A nanobody against a helix-turn-helix transcriptional regulator

The starting design was a 124-residue nanobody that lay across several helices and loops of its target, a helix-turn-helix transcriptional regulator from Actinomycetota. All structures and outcomes here were computed, and none was measured.

Target sequence: MPTDSLGTAIRAARAAHGLSLQQVAERAGCSPGYVHKLEMDRVRTPSPRVLAGLAEALGLPYDQLMGAAGYEPLATAPTPPAMPGAIKRYSNAHIVKLLEEVQRELAAIRELLATTIRVQ

Starting nanobody: QVQLVESGGGLVQAGDSLRVSCAGSGFTFSSNPMGWFRQAPGKEREFVASIFSDGSAYYADSVRGRFTISRDNAESMMYLQMNSLKPEDTAVYYCAANDPRIFSSNPQALYAYWGQGTQVTVSS

A model of the two together, with the target as the first chain:
């Protein structure tokens, strides 16, 4: 089926990892009732904090969860602030996304290096 | 290129224990949720256990209390310790790894990497 909703993706990931609603909720830092409502697509404006928790809890890409929930693509804050004490331009959810991207890039680099070493 | 290789399967008697192993390469082992699945003859592949990067482990009801999943991130290994084995546990056991870049409503798509499987046979 080509159409994926936020709720169906959350449900699919929970099923794939063998988790109950309670277990997802505990991992994501929200209530089981909230997870259930999300799976039913009954939350109009899902919390970005909970979506970040779900991305980690379920092994899902945060930016695509945010997109499926109706949030705009993540944008860099304008105009850099003065050095040290720089004004935070990023939400906690955005920071989680950036860290996940770094992890993916490092994994890709490690994979490339492992391939290069094996060829020798 | 991600590779997962299972080992440690074999023929055992009901009530015995067996440990199967999964060696992984080509990805950051410590970052990915991983799992064990099994497929008995004529049946669909079913979930057995999962383990997350923080060490949290989750089990199918049919194996809870008998099986223990673990991982050794330094050695890129995942294990499934199977105790009190029953004939119903007879299956090919597969290790699998989640790709956190995949967004899908299909649960089977979320585990992108699979080993070839190792046979576990439990005689009565």
């Amino acid at each position: 089926m080509p159409t994926d909703s936020l709720g169906t993706a959350i449900r699919a990931a929970r099923a794939a990892h063998g988790l109950s609603l309670q277990q997802v909720a505990e991992r994501a830092g929200c209530s089981p009732g909230y997870v259930h409502k999300l799976e039913m697509d009954r939350v109009r404006t899902p919390s970005p904090r909970v979506l970040a928790g779900l991305a980690e809890a379920l092994g899902l890409p945060y930016d695509q969860l945010m997109g499926a929930a109706g949030y705009e693509p993540l944008a860099t804050a304008p105009t850099p602030p003065a050095m040290p004490g720089a004004i935070k331009r990023y939400s906690n959810a955005h920071i989680v996304k950036l860290l996940e991207e770094v992890q993916r890039e490092l994994a890709a680099i490690r994979e490339l290096l492992a391939t290069t070493i094996r060829v020798q | 290129q991600v590779q997962l290789v299972e080992s440690g399967g074999g023929l055992v008697q009901a009530g015995d224990s067996l440990r199967v192993s999964c060696a992984g390469s080509g990805f950051t082992f410590s970052s990915n949720p991983m799992g064990w699945f099994r497929q008995a003859p004529g049946k669909e592949r079913e979930f057995v256990a999962s383990i997350f990067s923080d060490g949290s482990a989750y089990y199918a009801d049919s194996v809870r209390g008998r099986f223990t999943i673990s991982r050794d991130n330094a050695e890129s290994m995942m294990y499934l310790q199977m105790n009190s084995l029953k004939p119903e546990d007879t299956a090919v056991y597969y290790c699998a790894a989640n790709d956190p870049r995949i967004f899908s409503s299909n649960p089977q798509a979320l585990y992108a990497y699979w080993g070839q499987g190792t046979q576990v046979t439990v005689s009565s």

In sequential numbering, the binder's Pro33, Phe47, Ser50, Phe52, Asn98 and Tyr111 surrounded target His17, while its Asp54 formed a salt bridge with target Arg27. From CDR3, Pro107 and Leu110 covered an alanine-rich helix, and Phe103 lay against target Ala9, Pro61, Gln64, Leu65 and Ala68.

With phenylalanine in place of Ser31 in CDR1, the first mutant's predicted affinity was higher than the starting design's. Neither residue held a steady contact, and binder Leu110 lost its packing against target Ala16, so the contacts did not explain the gain. This mutant became the incumbent, the design on which further mutations were made.

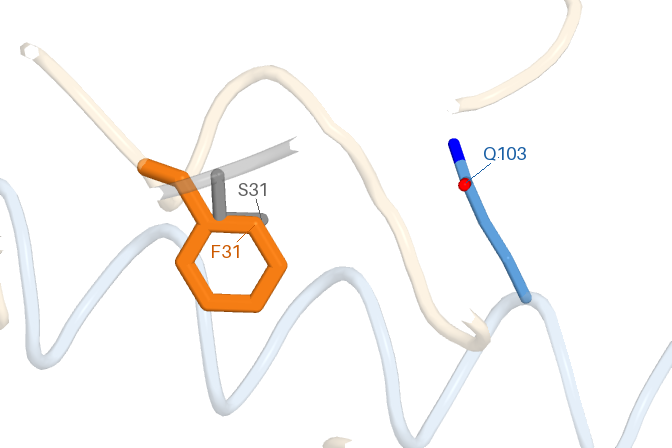
Phenylalanine (orange) in place of binder Ser31 (gray), with target Gln103 (blue). The close-ups each come from a single predicted structure, whose polar contacts are dashed; only those that persist from model to model count as bonds in the text.

Tyrosine in place of Asn98 and serine in place of Arg101, both in CDR3, strengthened predicted binding. Asn98 had touched target His17 and hydrogen-bonded to the Gly59 backbone. Tyrosine kept both contacts, added packing against target Ala16, Leu58 and Gly59, and bonded to the Leu58 backbone. The binder shifted and lost its salt bridge. Position 101 remained peripheral, suggesting without proving that the ring mattered more. Both mutations were carried forward.

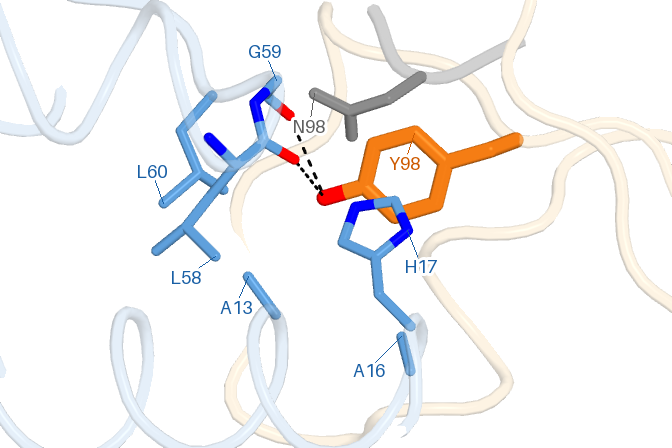
Tyrosine in place of binder Asn98, with target Ala16, His17, Leu58 and Gly59.

Applied to the incumbent's CDR3, phenylalanine in place of Pro100 and tryptophan in place of Phe103 were predicted to be highly detrimental to binding. Pro100 had rested on target Gly59, and Phe103 on the patch around target Leu65. The mutant, bulkier at both positions, could not be placed reliably and was dropped.

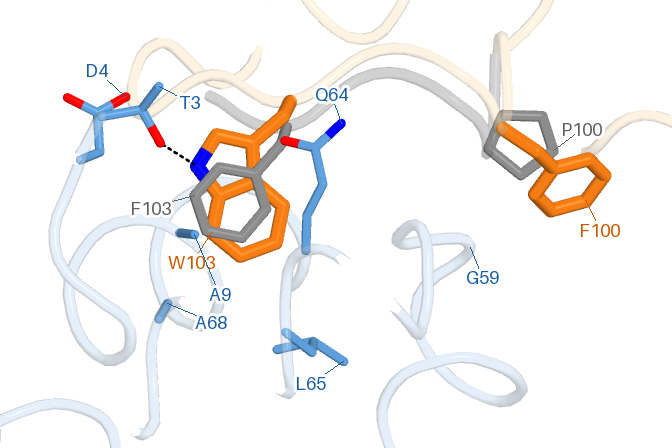
Phenylalanine and tryptophan in place of binder Pro100 and Phe103, with target Ala9, Gly59 and Leu65.

Following mutation to tyrosine in place of Pro33 in CDR1, with lysine in place of Pro100 and valine in place of Ile102 in CDR3, modelled binding was greatly reduced. Tyr33 reached beyond target His17 to Leu19, Ala57 and Leu58, but binder Phe52 lost target His17 and Leu19, perhaps through crowding. Lys100 only grazed the loop where proline had packed, and Val102 made no lasting contact.

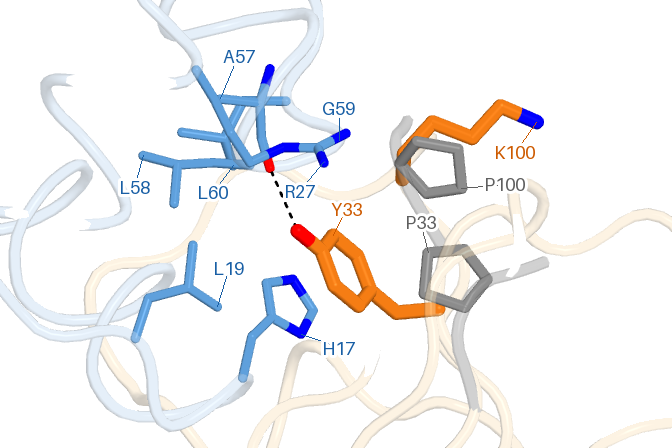
Tyrosine and lysine in place of binder Pro33 and Pro100, with target His17, Leu19, Ala57 and Gly59.

Introducing glutamine in place of the binder's Tyr98 was expected to lower binding sharply. Glutamine kept the backbone hydrogen bonds to target Leu58 and Gly59 and added one to His17, and the salt bridge returned. Packing against target Ala16 and Leu58 disappeared, however, suggesting that the ring's broad surface was worth more than these polar contacts.

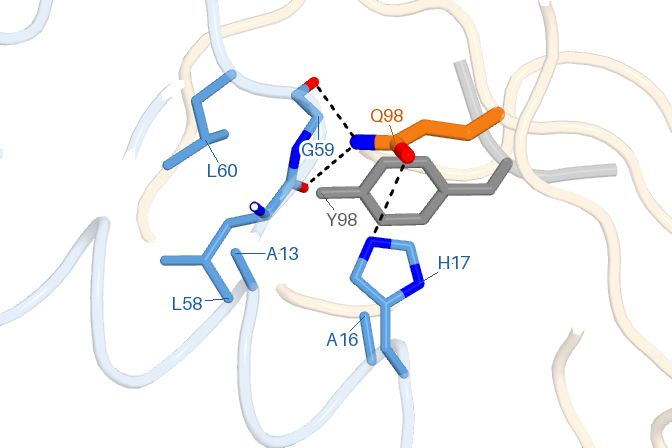
Glutamine in place of binder Tyr98, with target Ala16, His17, Leu58 and Gly59.

The mutant with asparagine in place of Asp54 in CDR2 was predicted to bind far worse. The change removed a negative charge while preserving size, and no dependable pose emerged. Asp54 had no steady target partner in the incumbent, so the contacts left this loss unexplained.

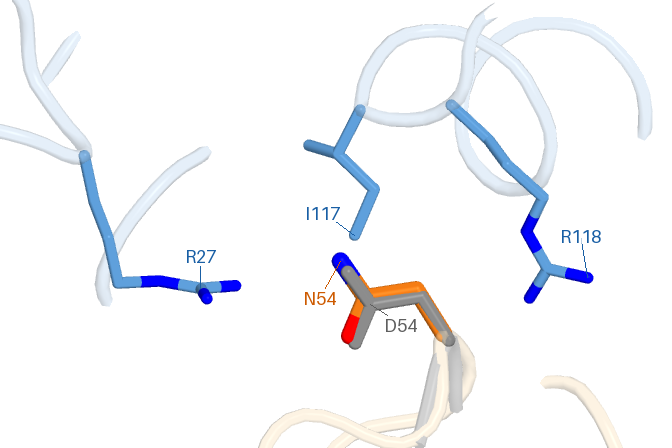
Asparagine in place of binder Asp54, laid onto the incumbent's pose, with target Arg27, Ile117 and Arg118.

With phenylalanine in place of the binder's Pro100 as the sole mutation, computed affinity was far below the incumbent's. Proline's contact with target Gly59 gave way to an uncertain pose. Its compact ring restricts the backbone and may have held CDR3 in shape, a reading that also fitted the earlier lysine mutant.

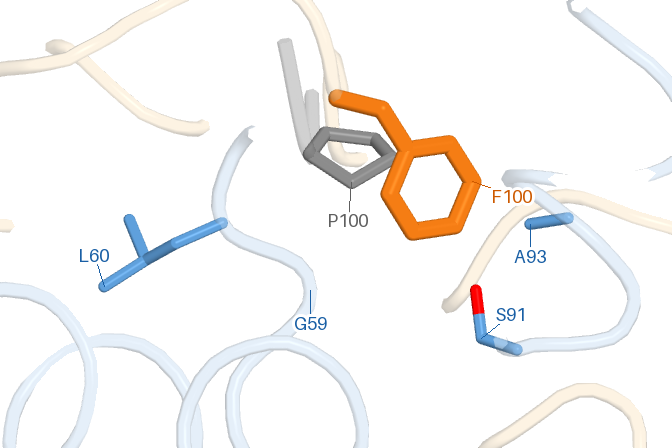
Phenylalanine in place of binder Pro100, with target Gly59 and Leu60.

Asparagine in place of Ser105 and threonine in place of Tyr111, both in CDR3, greatly weakened predicted binding. Ser105 had hydrogen-bonded to target Asp4 and Thr8, while Tyr111 had packed against target Ala16 and bonded to its backbone. Threonine was probably too short to do likewise, but no trustworthy complex was obtained, and the two effects could not be separated.

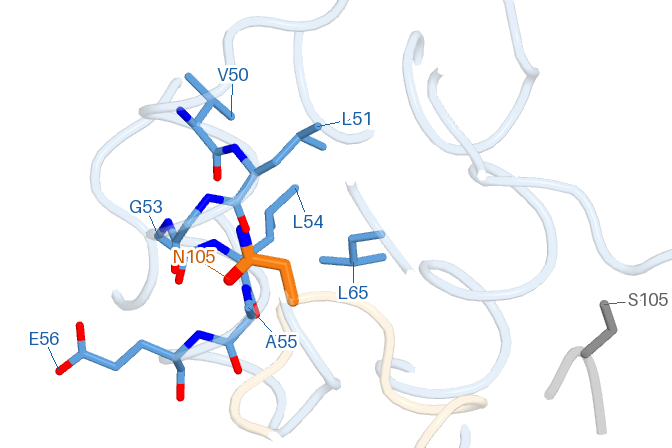
Asparagine in place of binder Ser105, laid onto the incumbent's pose, with target Val50 through Glu56 and Leu65.

Applied together in CDR3, threonine in place of Tyr98, isoleucine in place of Ser101 and tryptophan in place of Pro107 were predicted to harm binding severely. The mutant had no settled pose. It lacked the ring beside target His17 and carried a bulky indole where proline had fitted against target Ala12, Ala15 and Ala16. Either could have been costly, and a part for the peripheral isoleucine was not excluded.

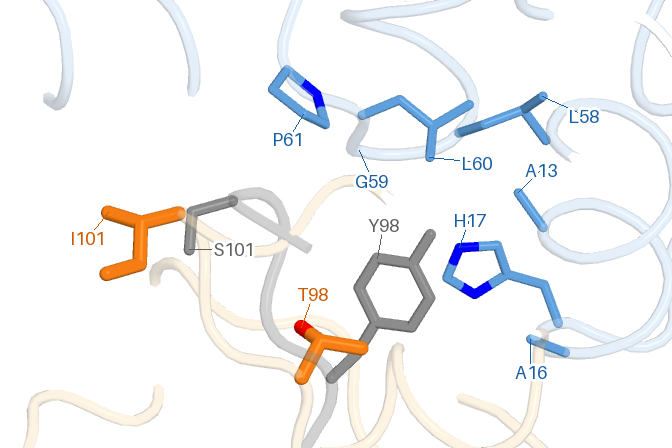
Threonine and isoleucine in place of binder Tyr98 and Ser101, laid onto the incumbent's pose, with target His17, Gly59 and Pro61.

After the binder received valine in place of Phe31, arginine in place of Ser105 and tryptophan in place of Tyr111, computed binding was much reduced. Phe31 had lacked a steady partner, whereas Ser105 and Tyr111 had supplied hydrogen bonds to the target. Larger side chains may have disrupted these, although the pose was too uncertain to tell.

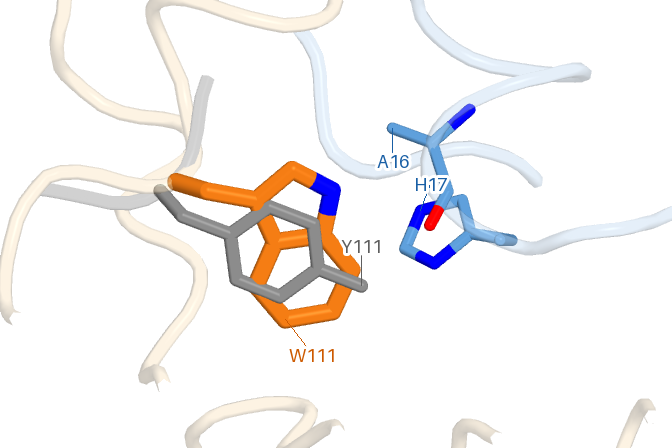
Tryptophan in place of binder Tyr111, laid onto the incumbent's pose, with target Ala16 and His17.

Introducing threonine in place of Tyr59 in CDR2, with tyrosine in place of both Phe103 and Ser105 in CDR3, raised predicted binding. The pose shifted, and Tyr105 exchanged serine's hydrogen bonds for packing across target Asp4, Ser5, Thr8 and Ala9. Tyr103 kept target Ala9, Pro61, Gln64 and Leu65 but released Asp4 and Ala68, while binder position 59 lost a faint contact with target Gly18. The wider coverage by Tyr105 plausibly helped, though it was never tested alone. All three mutations entered the incumbent.

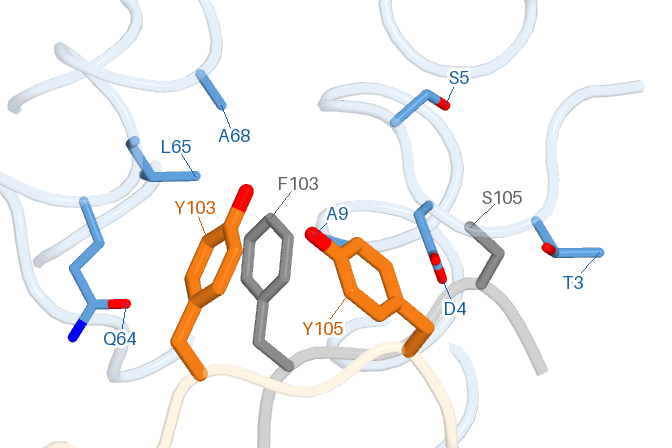
Tyrosines in place of binder Phe103 and Ser105, with target Asp4, Ser5, Ala9, Gln64 and Leu65.

The mutant with phenylalanine in place of the binder's Tyr111 was expected to bind far worse. Only a hydroxyl had been removed, yet the complex could no longer be modelled with confidence. This pointed to the hydrogen bond with the backbone of target Ala16 as an important anchor.

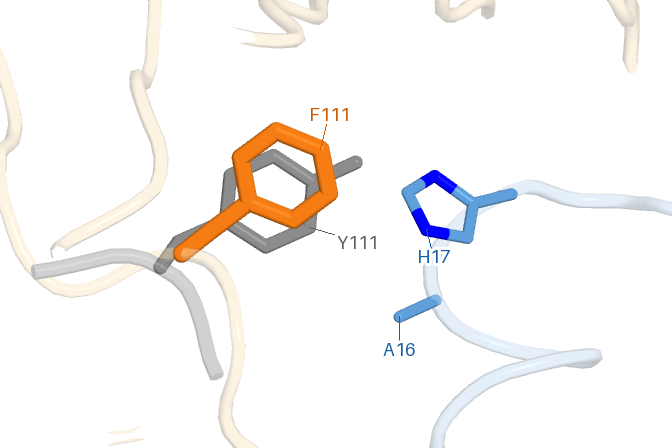
Phenylalanine in place of binder Tyr111, laid onto the incumbent's pose, with target Ala16 and His17.

With glycine in place of Ser104 and isoleucine in place of Leu110 in CDR3, predicted affinity was much lower than the incumbent's. Ser104 had only brushed target Ala9 and Ala12, whereas Leu110 had lain against Ala12 and Ala13. No clear pose resulted. Glycine may have loosened the loop, or isoleucine's branching near the backbone may have spoiled the fit.

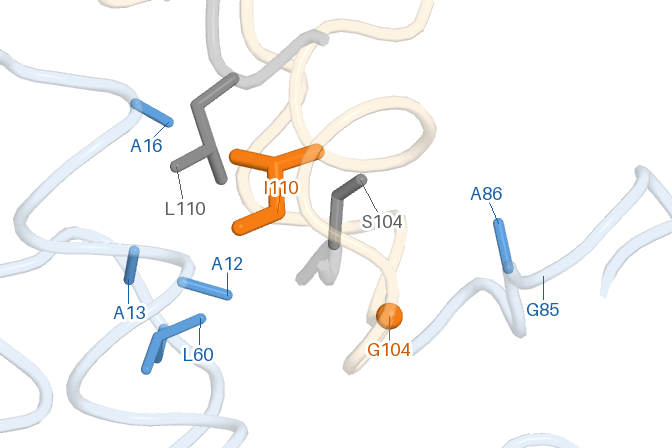
Glycine and isoleucine in place of binder Ser104 and Leu110, with target Ala12, Ala13 and Ala16.

Leucine in place of Phe52 in CDR2 and valine in place of Ser104 in CDR3 severely weakened modelled binding. Phe52 had spanned target His17, Leu19 and Arg27, which a smaller leucine might not manage. The pose was unresolved, however, and the loss of Ser104, shared with the preceding mutant, could also have been responsible.

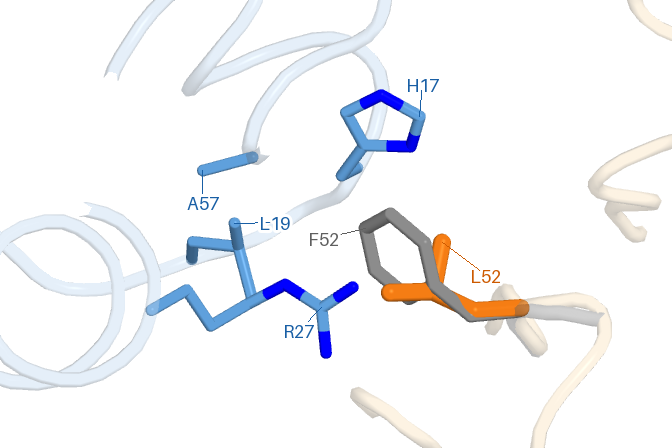
Leucine in place of binder Phe52, laid onto the incumbent's pose, with target His17, Leu19 and Arg27.

Applied to the incumbent, aspartate in place of Phe31, phenylalanine in place of Tyr103 and threonine in place of Tyr105 were predicted to be detrimental to binding. Phe31 had by now come to rest against target Glu100, a contact that aspartate lost, possibly through charge repulsion. In the shifted pose, Phe103 lacked target Pro61, and Thr105 met only target Thr3. Thinner packing at any of these sites could have contributed.

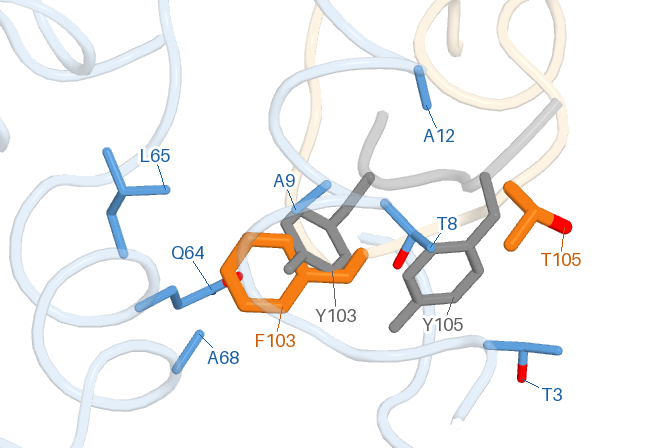
Phenylalanine and threonine in place of binder Tyr103 and Tyr105, with target Thr3, Ala9, Gln64 and Leu65.

Following mutation to methionine in place of the binder's Tyr111, predicted binding fell steeply. No reliable pose was found. Methionine offered hydrophobic surface but neither ring nor hydroxyl, reinforcing the inference that target Ala16 was best met by packing and a well-placed hydrogen bond together.

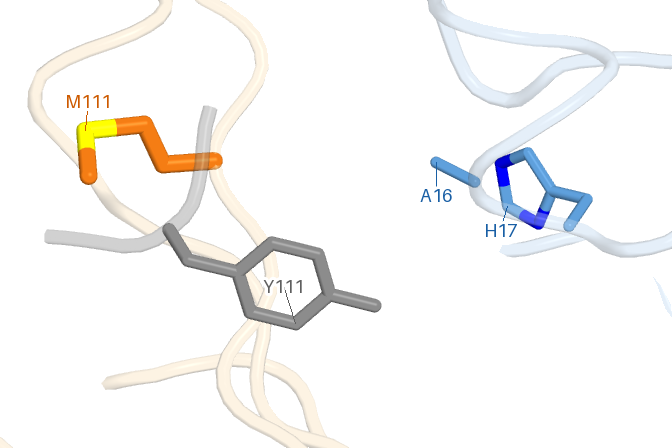
Methionine in place of binder Tyr111, with target Ala16 and His17.

Introducing arginine in place of Asp54 in CDR2 and tryptophan in place of Pro107 in CDR3 was expected to lower binding greatly. Asp54 had lightly touched target Arg27, which arginine might repel, and tryptophan may have been too large for proline's seat on the alanine-rich helix. Without a credible pose, neither cause could be singled out.

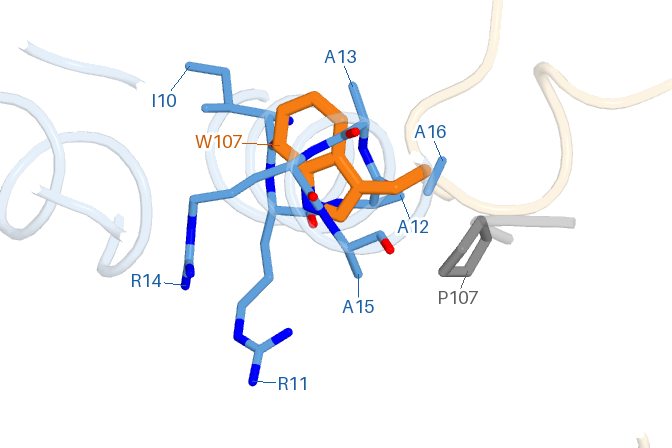
Tryptophan in place of binder Pro107, laid onto the incumbent's pose, with target Ala12, Ala15 and Ala16.

The best design overall was therefore the incumbent carrying Phe31, Thr59, Tyr98, Ser101, Tyr103 and Tyr105. Its interface was modelled with confidence, and it was predicted to bind far better than the starting design.

Final nanobody: QVQLVESGGGLVQAGDSLRVSCAGSGFTFSFNPMGWFRQAPGKEREFVASIFSDGSAYTADSVRGRFTISRDNAESMMYLQMNSLKPEDTAVYYCAAYDPSIYSYNPQALYAYWGQGTQVTVSS

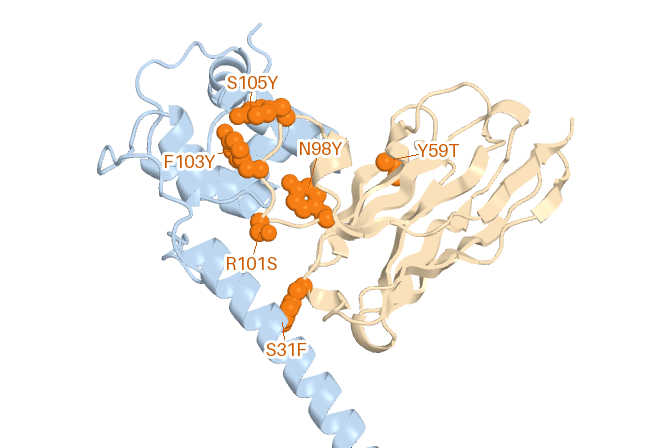
The final complex, with the target pale blue, the binder pale orange and side chains that differ from the start as orange spheres.

The predictions favored a binder that enclosed target His17 with compact Pro33, hydrogen-bonding Ser50 and aromatic Phe47, Phe52 and Tyr98, the last also bonding to the backbone of target Leu58 and Gly59. Along the target's alanine-rich helix they favored nonpolar Pro107 and Leu110, together with Tyr111 and its hydroxyl. Binder Tyr103 and Tyr105 supplied broad rings for the patch around target Leu65 and the target's amino-terminal stretch. Single mutations gave the clearest support to binder Tyr98, Pro100 and Tyr111, and also to Phe31 and Asp54, whose roles were less clear. The predictions disfavored trading interface tyrosines for smaller side chains and putting bulky residues in place of the contacting prolines, although Pro33 and Pro107 were changed only in combination. Added hydrogen bonds did not appear to repay lost aromatic packing.